The target is arsenate reductase.

Target sequence: MYKIIHNPRCRKSREALKILHEKKIKIQVLEYLKEPLTKNQFTEIISLLSDYDIERVLRKNELVYKEKYKNKVLNKEELVDAIYNHPILIERPIVFNEKVAIIARPAENILDLLKQ

Starting binder sequence: SNKEIYNALMDIIEELSDMMGDIDEIIERLERSGKGYSREIRELKKIKKEIDKIYDEAHELKKFFEN

All structures and changes in binding described here are computed predictions, not measurements.

The first candidate swaps the binder's K to E at position 48 and H to R at position 59. After these swaps, the predicted affinity is much lower. In the starting design, K48 hydrogen-bonds to the target's N61 and H59 rests against its L63, both from the binder's second helix. The candidate has no reliable pose, so neither swap can be singled out. The starting sequence remains the working design.

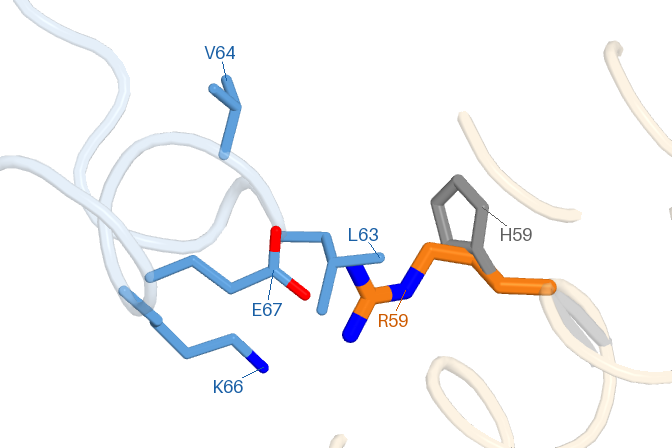
H to R at position 59, laid onto the earlier pose near the target's L63 and K66, with the old side chain gray, the new one orange and target residues blue. Here and below, any dashes link polar atoms that lie close in one sampled model; the description keeps to bonds found in a majority of the models.

With L to A at position 16, D to E at 18 and S to Y at 38, the modelled interaction is strengthened. Positions 16 and 38 make no lasting target contact before or after. On the first helix, D18 forms salt bridges with the target's R59, R92 and R105. E18 keeps them and also reaches K12, though it comes near the like-charged E91. The longer acid plausibly fits this basic cluster better, but it is not tested alone. The binder's M10 now meets the target's R9, and its E14 trades a hydrogen bond to the target's N7 for packing against C10. All three swaps enter the working design.

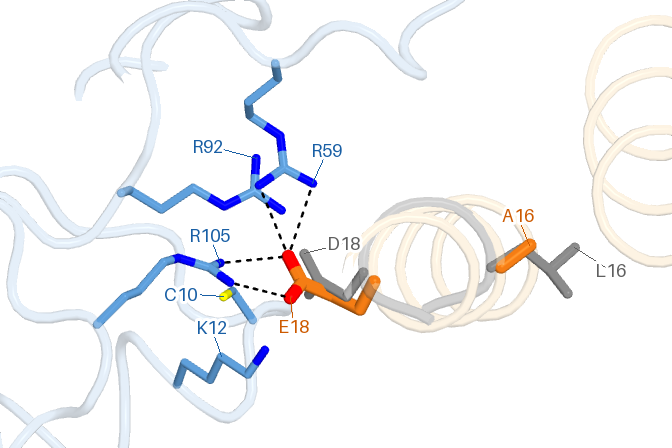
D to E at position 18 and L to A at 16, with the target's K12, R59, R92 and R105.

The sequence containing E to R at position 18, M to Q at 20 and Y to F at 55 is predicted to bind much more loosely, and is set aside. No dependable pose emerges. Arginine would put a positive charge among the target's basic side chains, a likely source of repulsion. The other swaps alter M20, which lies against the target's N61, and remove the hydroxyl from Y55, a hydrogen-bond partner of its E62.

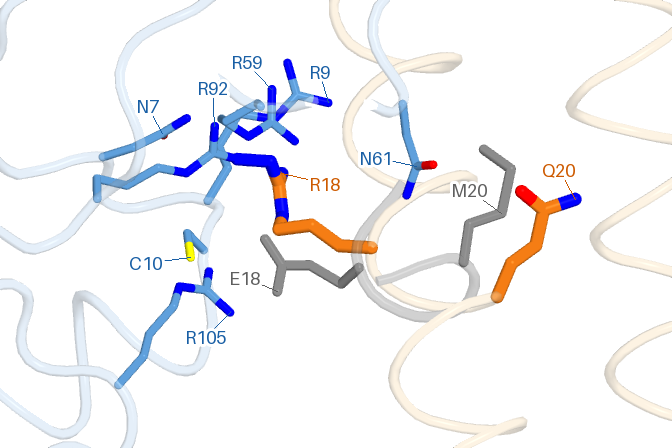
E to R at position 18 and M to Q at 20, with the target's R59, N61, R92 and R105.

After E to Q at position 15, E to W at 18 and D to Q at 22, the computed affinity is far lower. In the working design, E15 pairs with the target's R11, E18 with the basic cluster and D22 with K12. The candidate cannot be placed with confidence and is dropped. Stripping these acids from the first helix probably costs much of its charge complementarity.

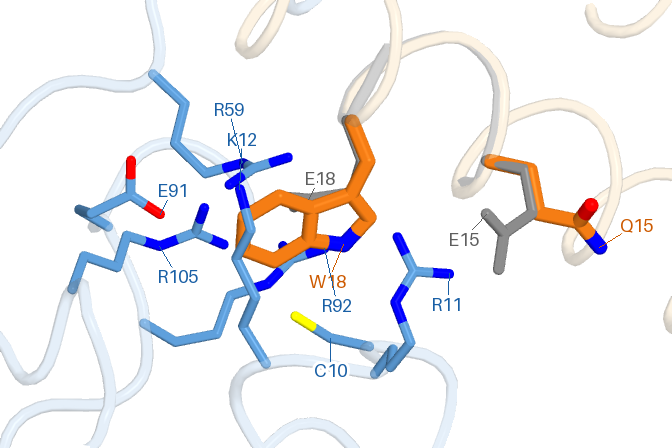
E to W at position 18 and E to Q at 15, laid onto the earlier pose near the target's R11, K12 and R92.

In the variant with E to Y at position 15, E to V at 18 and G to V at 21, the predicted interaction is greatly weakened. The acids facing the target's R11 and basic cluster are gone again, and a branched side chain replaces a glycine that only grazes its N61. Lost charge pairing is a reasonable guess, but there is no trustworthy pose to check. The working design stands.

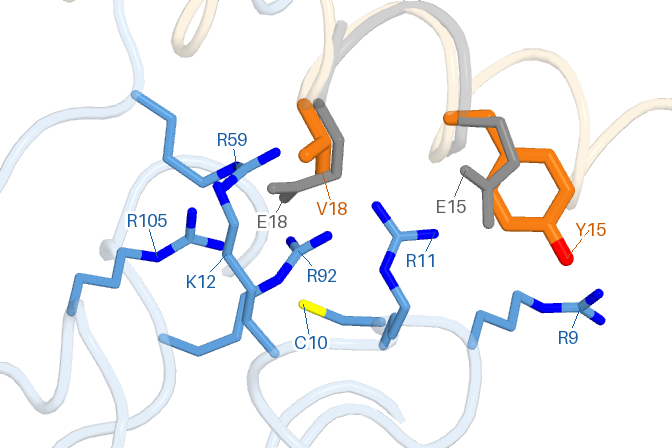
E to V at position 18 and E to Y at 15, overlaid on the earlier pose beside the target's R11, R59 and R92.

The candidate containing S to V at position 17, E to R at 50 and Y to Q at 55 is predicted to bind more tightly. On the first helix, S17 hydrogen-bonds to the target's R59 and E62, whereas V17 packs against N61 and E62. On the second, Q55 gives up the tyrosine's contacts with E62, keeps the packing and backbone hydrogen bond at L63, and adds a bond to the backbone of N61. A compact nonpolar group and a flexible amide may suit this stretch of the target better. Position 50 stays out of contact, and the binder's E14 ends up near the like-charged E62. This becomes the working design.

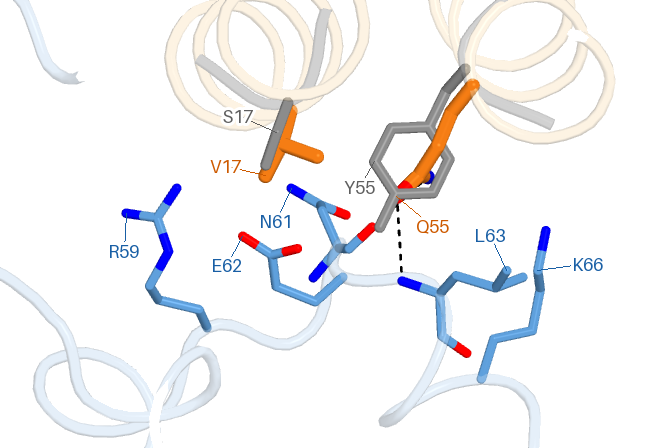
Y to Q at position 55 and S to V at 17, with the target's R59, N61, E62 and L63.

After E to W at position 14, E to Y at 18 and K to T at 48, the expected affinity falls sharply. E14 lies against the target's R9 and C10 and pairs with R59 and R92. Aromatic rings here and at 18 would replace charge with bulk, while threonine may be too short for K48's bond to the target's N61. The pose is unresolved, and the swaps are discarded.

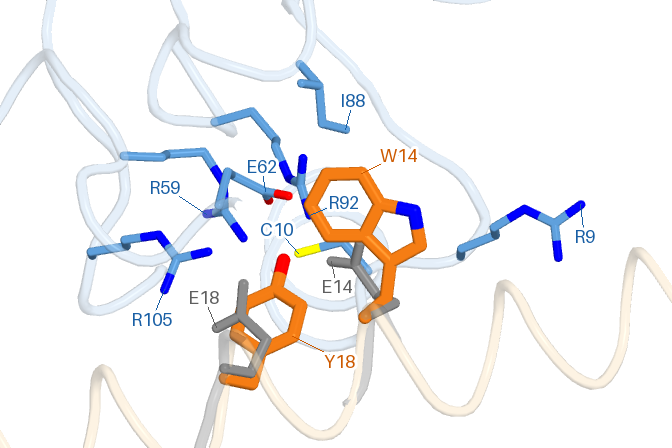
E to W at position 14 and E to Y at 18, laid onto the earlier pose near the target's R9, R59 and R92.

With M to L at position 10 and E to A at 57, the computed interaction is strengthened. Leucine packs against the target's R9 just as methionine does, and position 57 has no stable contact in either form. The binder's E14 is no longer close to the target's E62, while its E15 loses the salt bridge to R11. These contacts do not clearly explain the gain. Both swaps are carried forward.

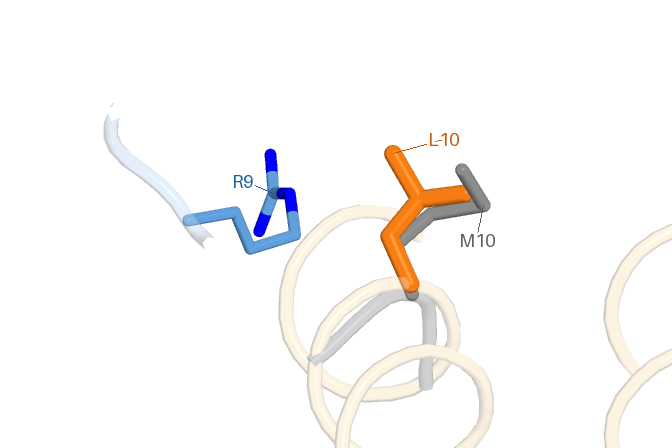
M to L at position 10, beside the target's R9.

The sequence containing L to M at position 10, V to S at 17 and Q to Y at 55 binds far more loosely in the prediction. These reversions restore S17's hydrogen bonds to the target's R59 and E62 and Y55's contacts with E62 and L63. M10 still meets the target's R9, and the binder's E15 regains R11. The result supports L10, V17 and Q55 as a group, so they stay, and it shows that extra polar contacts need not mean a better design.

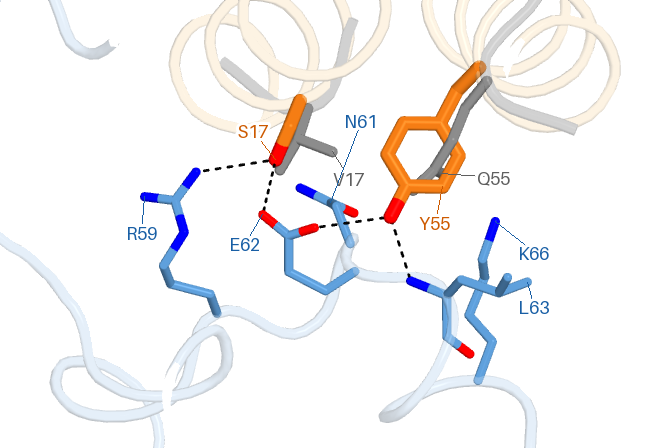
Q to Y at position 55 and V to S at 17, with the target's R59, N61, E62 and L63.

After N to W at position 7, V to N at 17 and H to W at 59, the predicted affinity is much lower. The binder's N7 hydrogen-bonds to the target's R9, V17 sits against N61 and E62, and H59 against L63. Large rings may crowd the ends of the interface, though without a credible pose that is conjecture. None of these swaps is kept.

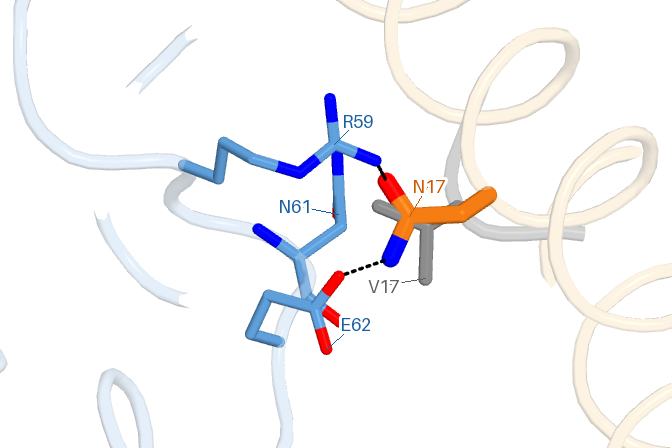
V to N at position 17, with the target's R59, N61 and E62.

In the variant with G to T at position 21 and Y to S at 38, the modelled interaction is roughly preserved. Threonine turns a glancing contact with the target's N61 into a hydrogen bond, but the binder's E18 loses its salt bridge to R92, and the two effects may offset each other. Position 38 remains off the interface. The working design is unchanged.

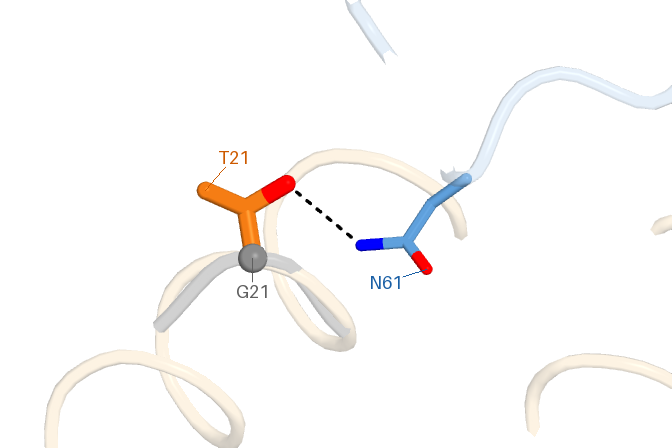
G to T at position 21, next to the target's N61.

The candidate containing N to Q at position 7, M to R at 20 and H to W at 59 is expected to bind much more loosely. It disturbs the residues meeting the target's R9, N61 and L63, yields no convincing pose and is dropped. Every candidate so far that replaces H59 has fared badly, but always with other swaps that could be responsible.

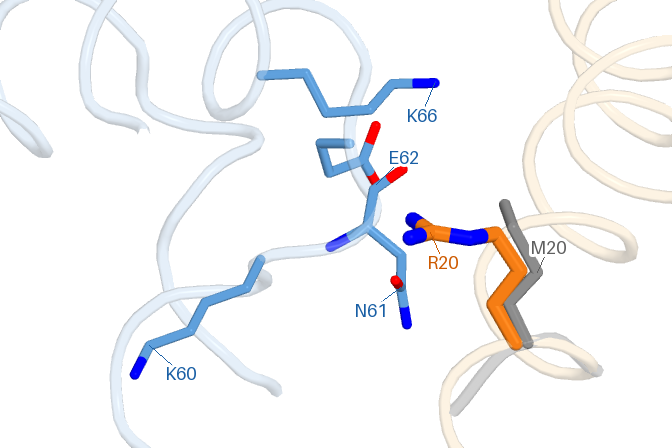
M to R at position 20, overlaid on the earlier pose near the target's K60, N61 and E62.

After A to S at position 16, M to L at 19 and I to M at 47, the computed affinity is about the same. None of these binder positions holds a target contact before or after, which probably explains why modest changes are tolerated. They are not adopted.

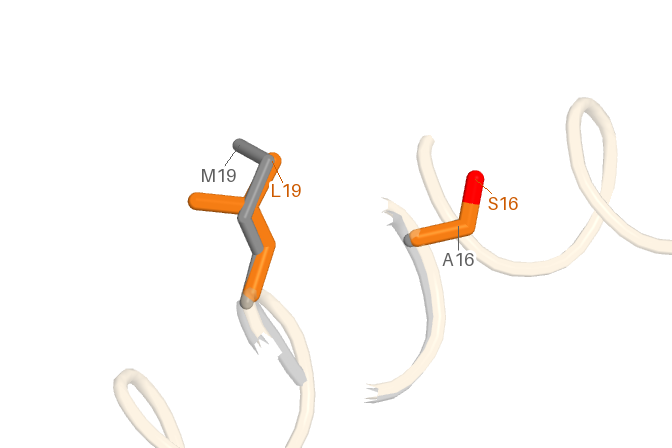
A to S at position 16 and M to L at 19, with no target residue near enough to draw.

With E to I at position 14 and Y to S at 38, the predicted interaction is essentially preserved. Isoleucine still lies against the target's R9 but gives up C10 and the salt bridge to R92, while the binder's N7 gains packing on R9. The charge at 14 therefore seems dispensable, perhaps because nonpolar contact compensates. The working design keeps E14 and Y38.

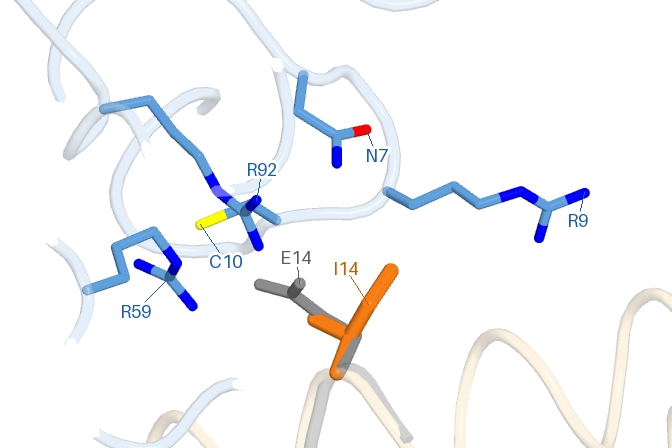
E to I at position 14, with the target's R9, C10 and R92.

The sequence containing E to Q at position 18 and H to I at 59 is modelled as binding far more loosely, with no well-defined pose. Glutamine has nearly the shape of glutamate but cannot form salt bridges, suggesting that the target's basic cluster needs the charge itself. The change facing its L63 may also contribute. Neither swap is retained.

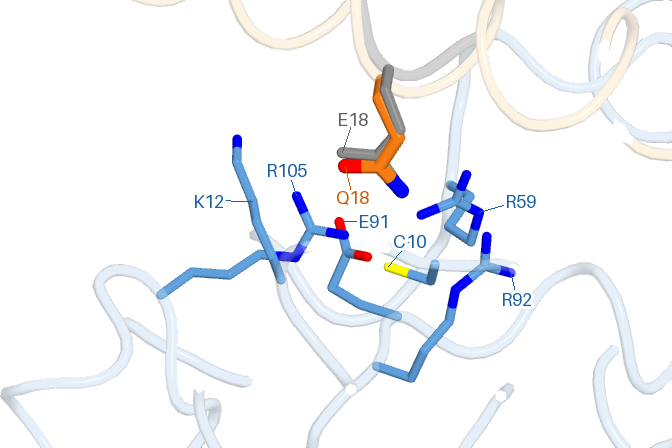
E to Q at position 18, laid onto the earlier pose among the target's K12, R59, R92 and R105.

After E to N at position 14, D to I at 22 and D to G at 52, the predicted affinity is far lower. N14 hydrogen-bonds to the target's R92 but no longer packs against R9 or C10. I22 loses the salt bridge to K12, and G52 loses hold of K66. The binder's E18 also parts from K12 and R92, and its D56 from K66. Since isoleucine is tolerated at 14, this wider loss of charge pairing is a likelier cause than neutralizing 14 alone. The candidate is set aside.

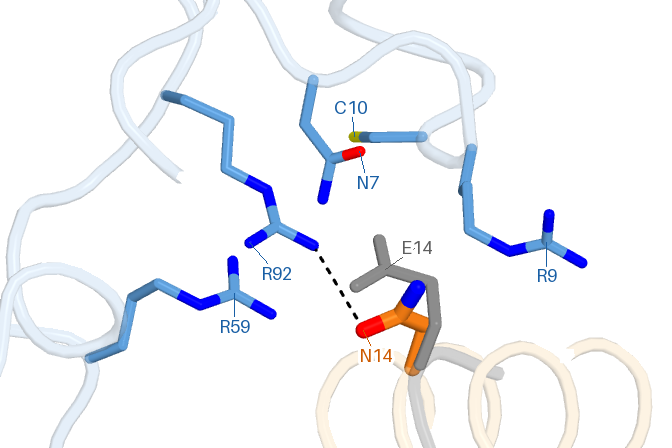
E to N at position 14, with the target's R9, C10 and R92.

In the variant with L to V at position 10, D to A at 11 and V to A at 17, the computed interaction is greatly weakened. V10 and A11 only brush the target's R9, D11's salt bridge to it disappears, and the binder's N7 loses its hydrogen bonds there. A17 keeps the target's N61 but not E62. New links from the binder's E14 to R9, E25 to K12 and Q55 to K66 apparently cannot make up for the smaller side chains. The working design stands.

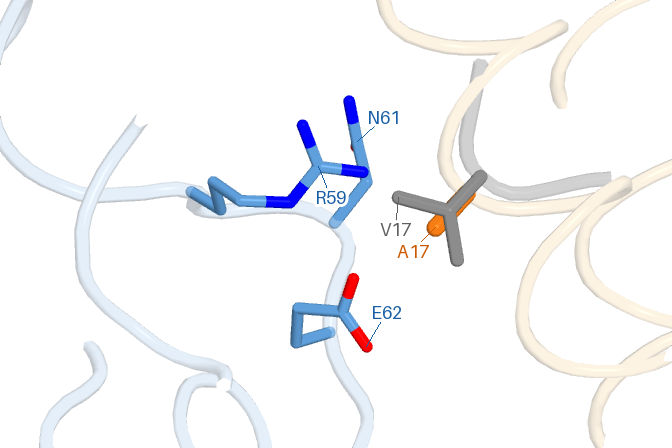
V to A at position 17, with the target's R59, N61 and E62.

The candidate containing D to E at position 11, E to R at 14 and E to D at 28 is predicted to bind much more loosely, and is discarded. Its pose is uncertain. The swaps at 11 and 28 keep their charge but change their reach toward the target's R9 and R56. Arginine at 14 would face R9 and R92, making repulsion a plausible cause.

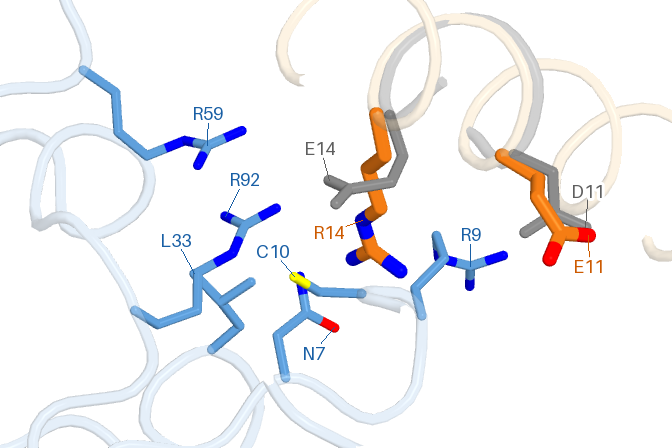
E to R at position 14 and D to E at 11, overlaid on the earlier pose near the target's R9, R59 and R92.

After D to A at position 11, E to Q at 18 and D to S at 52, the expected affinity is much lower. A11 scarcely reaches the target's R9. Q18 hydrogen-bonds to the backbone of R9 in place of the salt bridges to the basic cluster, and S52 holds K66 only by a hydrogen bond. The binder's D22 loses K12, and its Q55 trades the backbone bond at L63 for one to K66. Neutral hydrogen bonds seem a poor substitute for these charge pairs, and the swaps are not kept.

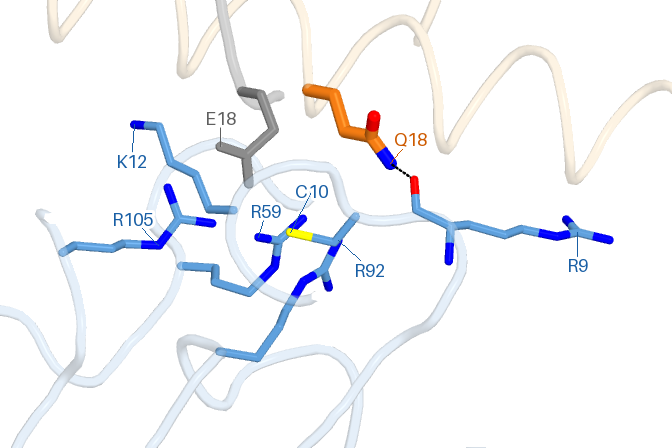
E to Q at position 18, with the target's R9, K12, R59, R92 and R105.

The best design overall is the working design reached with M to L at position 10 and E to A at 57. It also carries A16, V17, E18, Y38, R50 and Q55. It has a confidently modelled interface and is predicted to bind far better than the start.

Final binder sequence: SNKEIYNALLDIIEEAVEMMGDIDEIIERLERSGKGYYREIRELKKIKKRIDKIQDAAHELKKFFEN

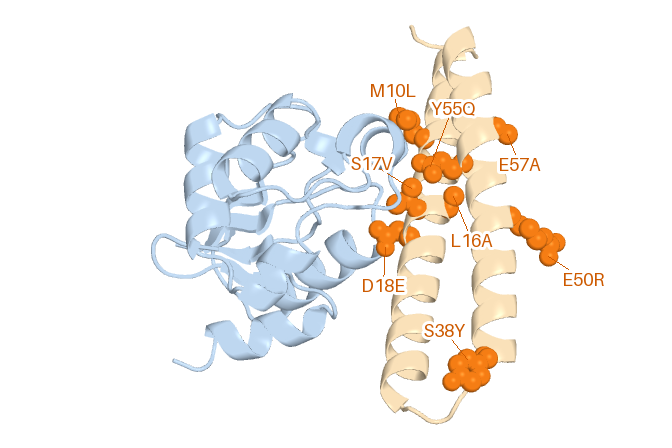
The final complex, with the target pale blue, the binder pale orange and side chains that differ from the start as orange spheres.

The predictions favor a binder that presents acids to this target's basic surface. The clearest case is glutamate at binder position 18, facing the target's K12, R59, R92 and R105. Every candidate lacking an acid there fares far worse, although each carries other swaps too. Around it, the binder's D11 pairs with R9, D22 with K12, E28 with R56, and D52 and D56 with K66.

The target's R9 also appears to want close cover, supplied by a hydrogen-bonding N7, a nonpolar L10 and either glutamate or isoleucine at 14. Along its N61 to L63 stretch, the predictions favor V17 for packing and Q55 for backbone hydrogen bonds. The binder's M20, D24 and K48 also meet N61, and H59 rests against L63. Positions 16, 19, 38 and 47 sit off the interface and seem to leave some freedom.

On this evidence, drawn from combined swaps, avoid positive charge or large rings at binder positions 14 and 18, neutralizing several contacting acids together, and shrinking the side chains at 10, 11 and 17 at once.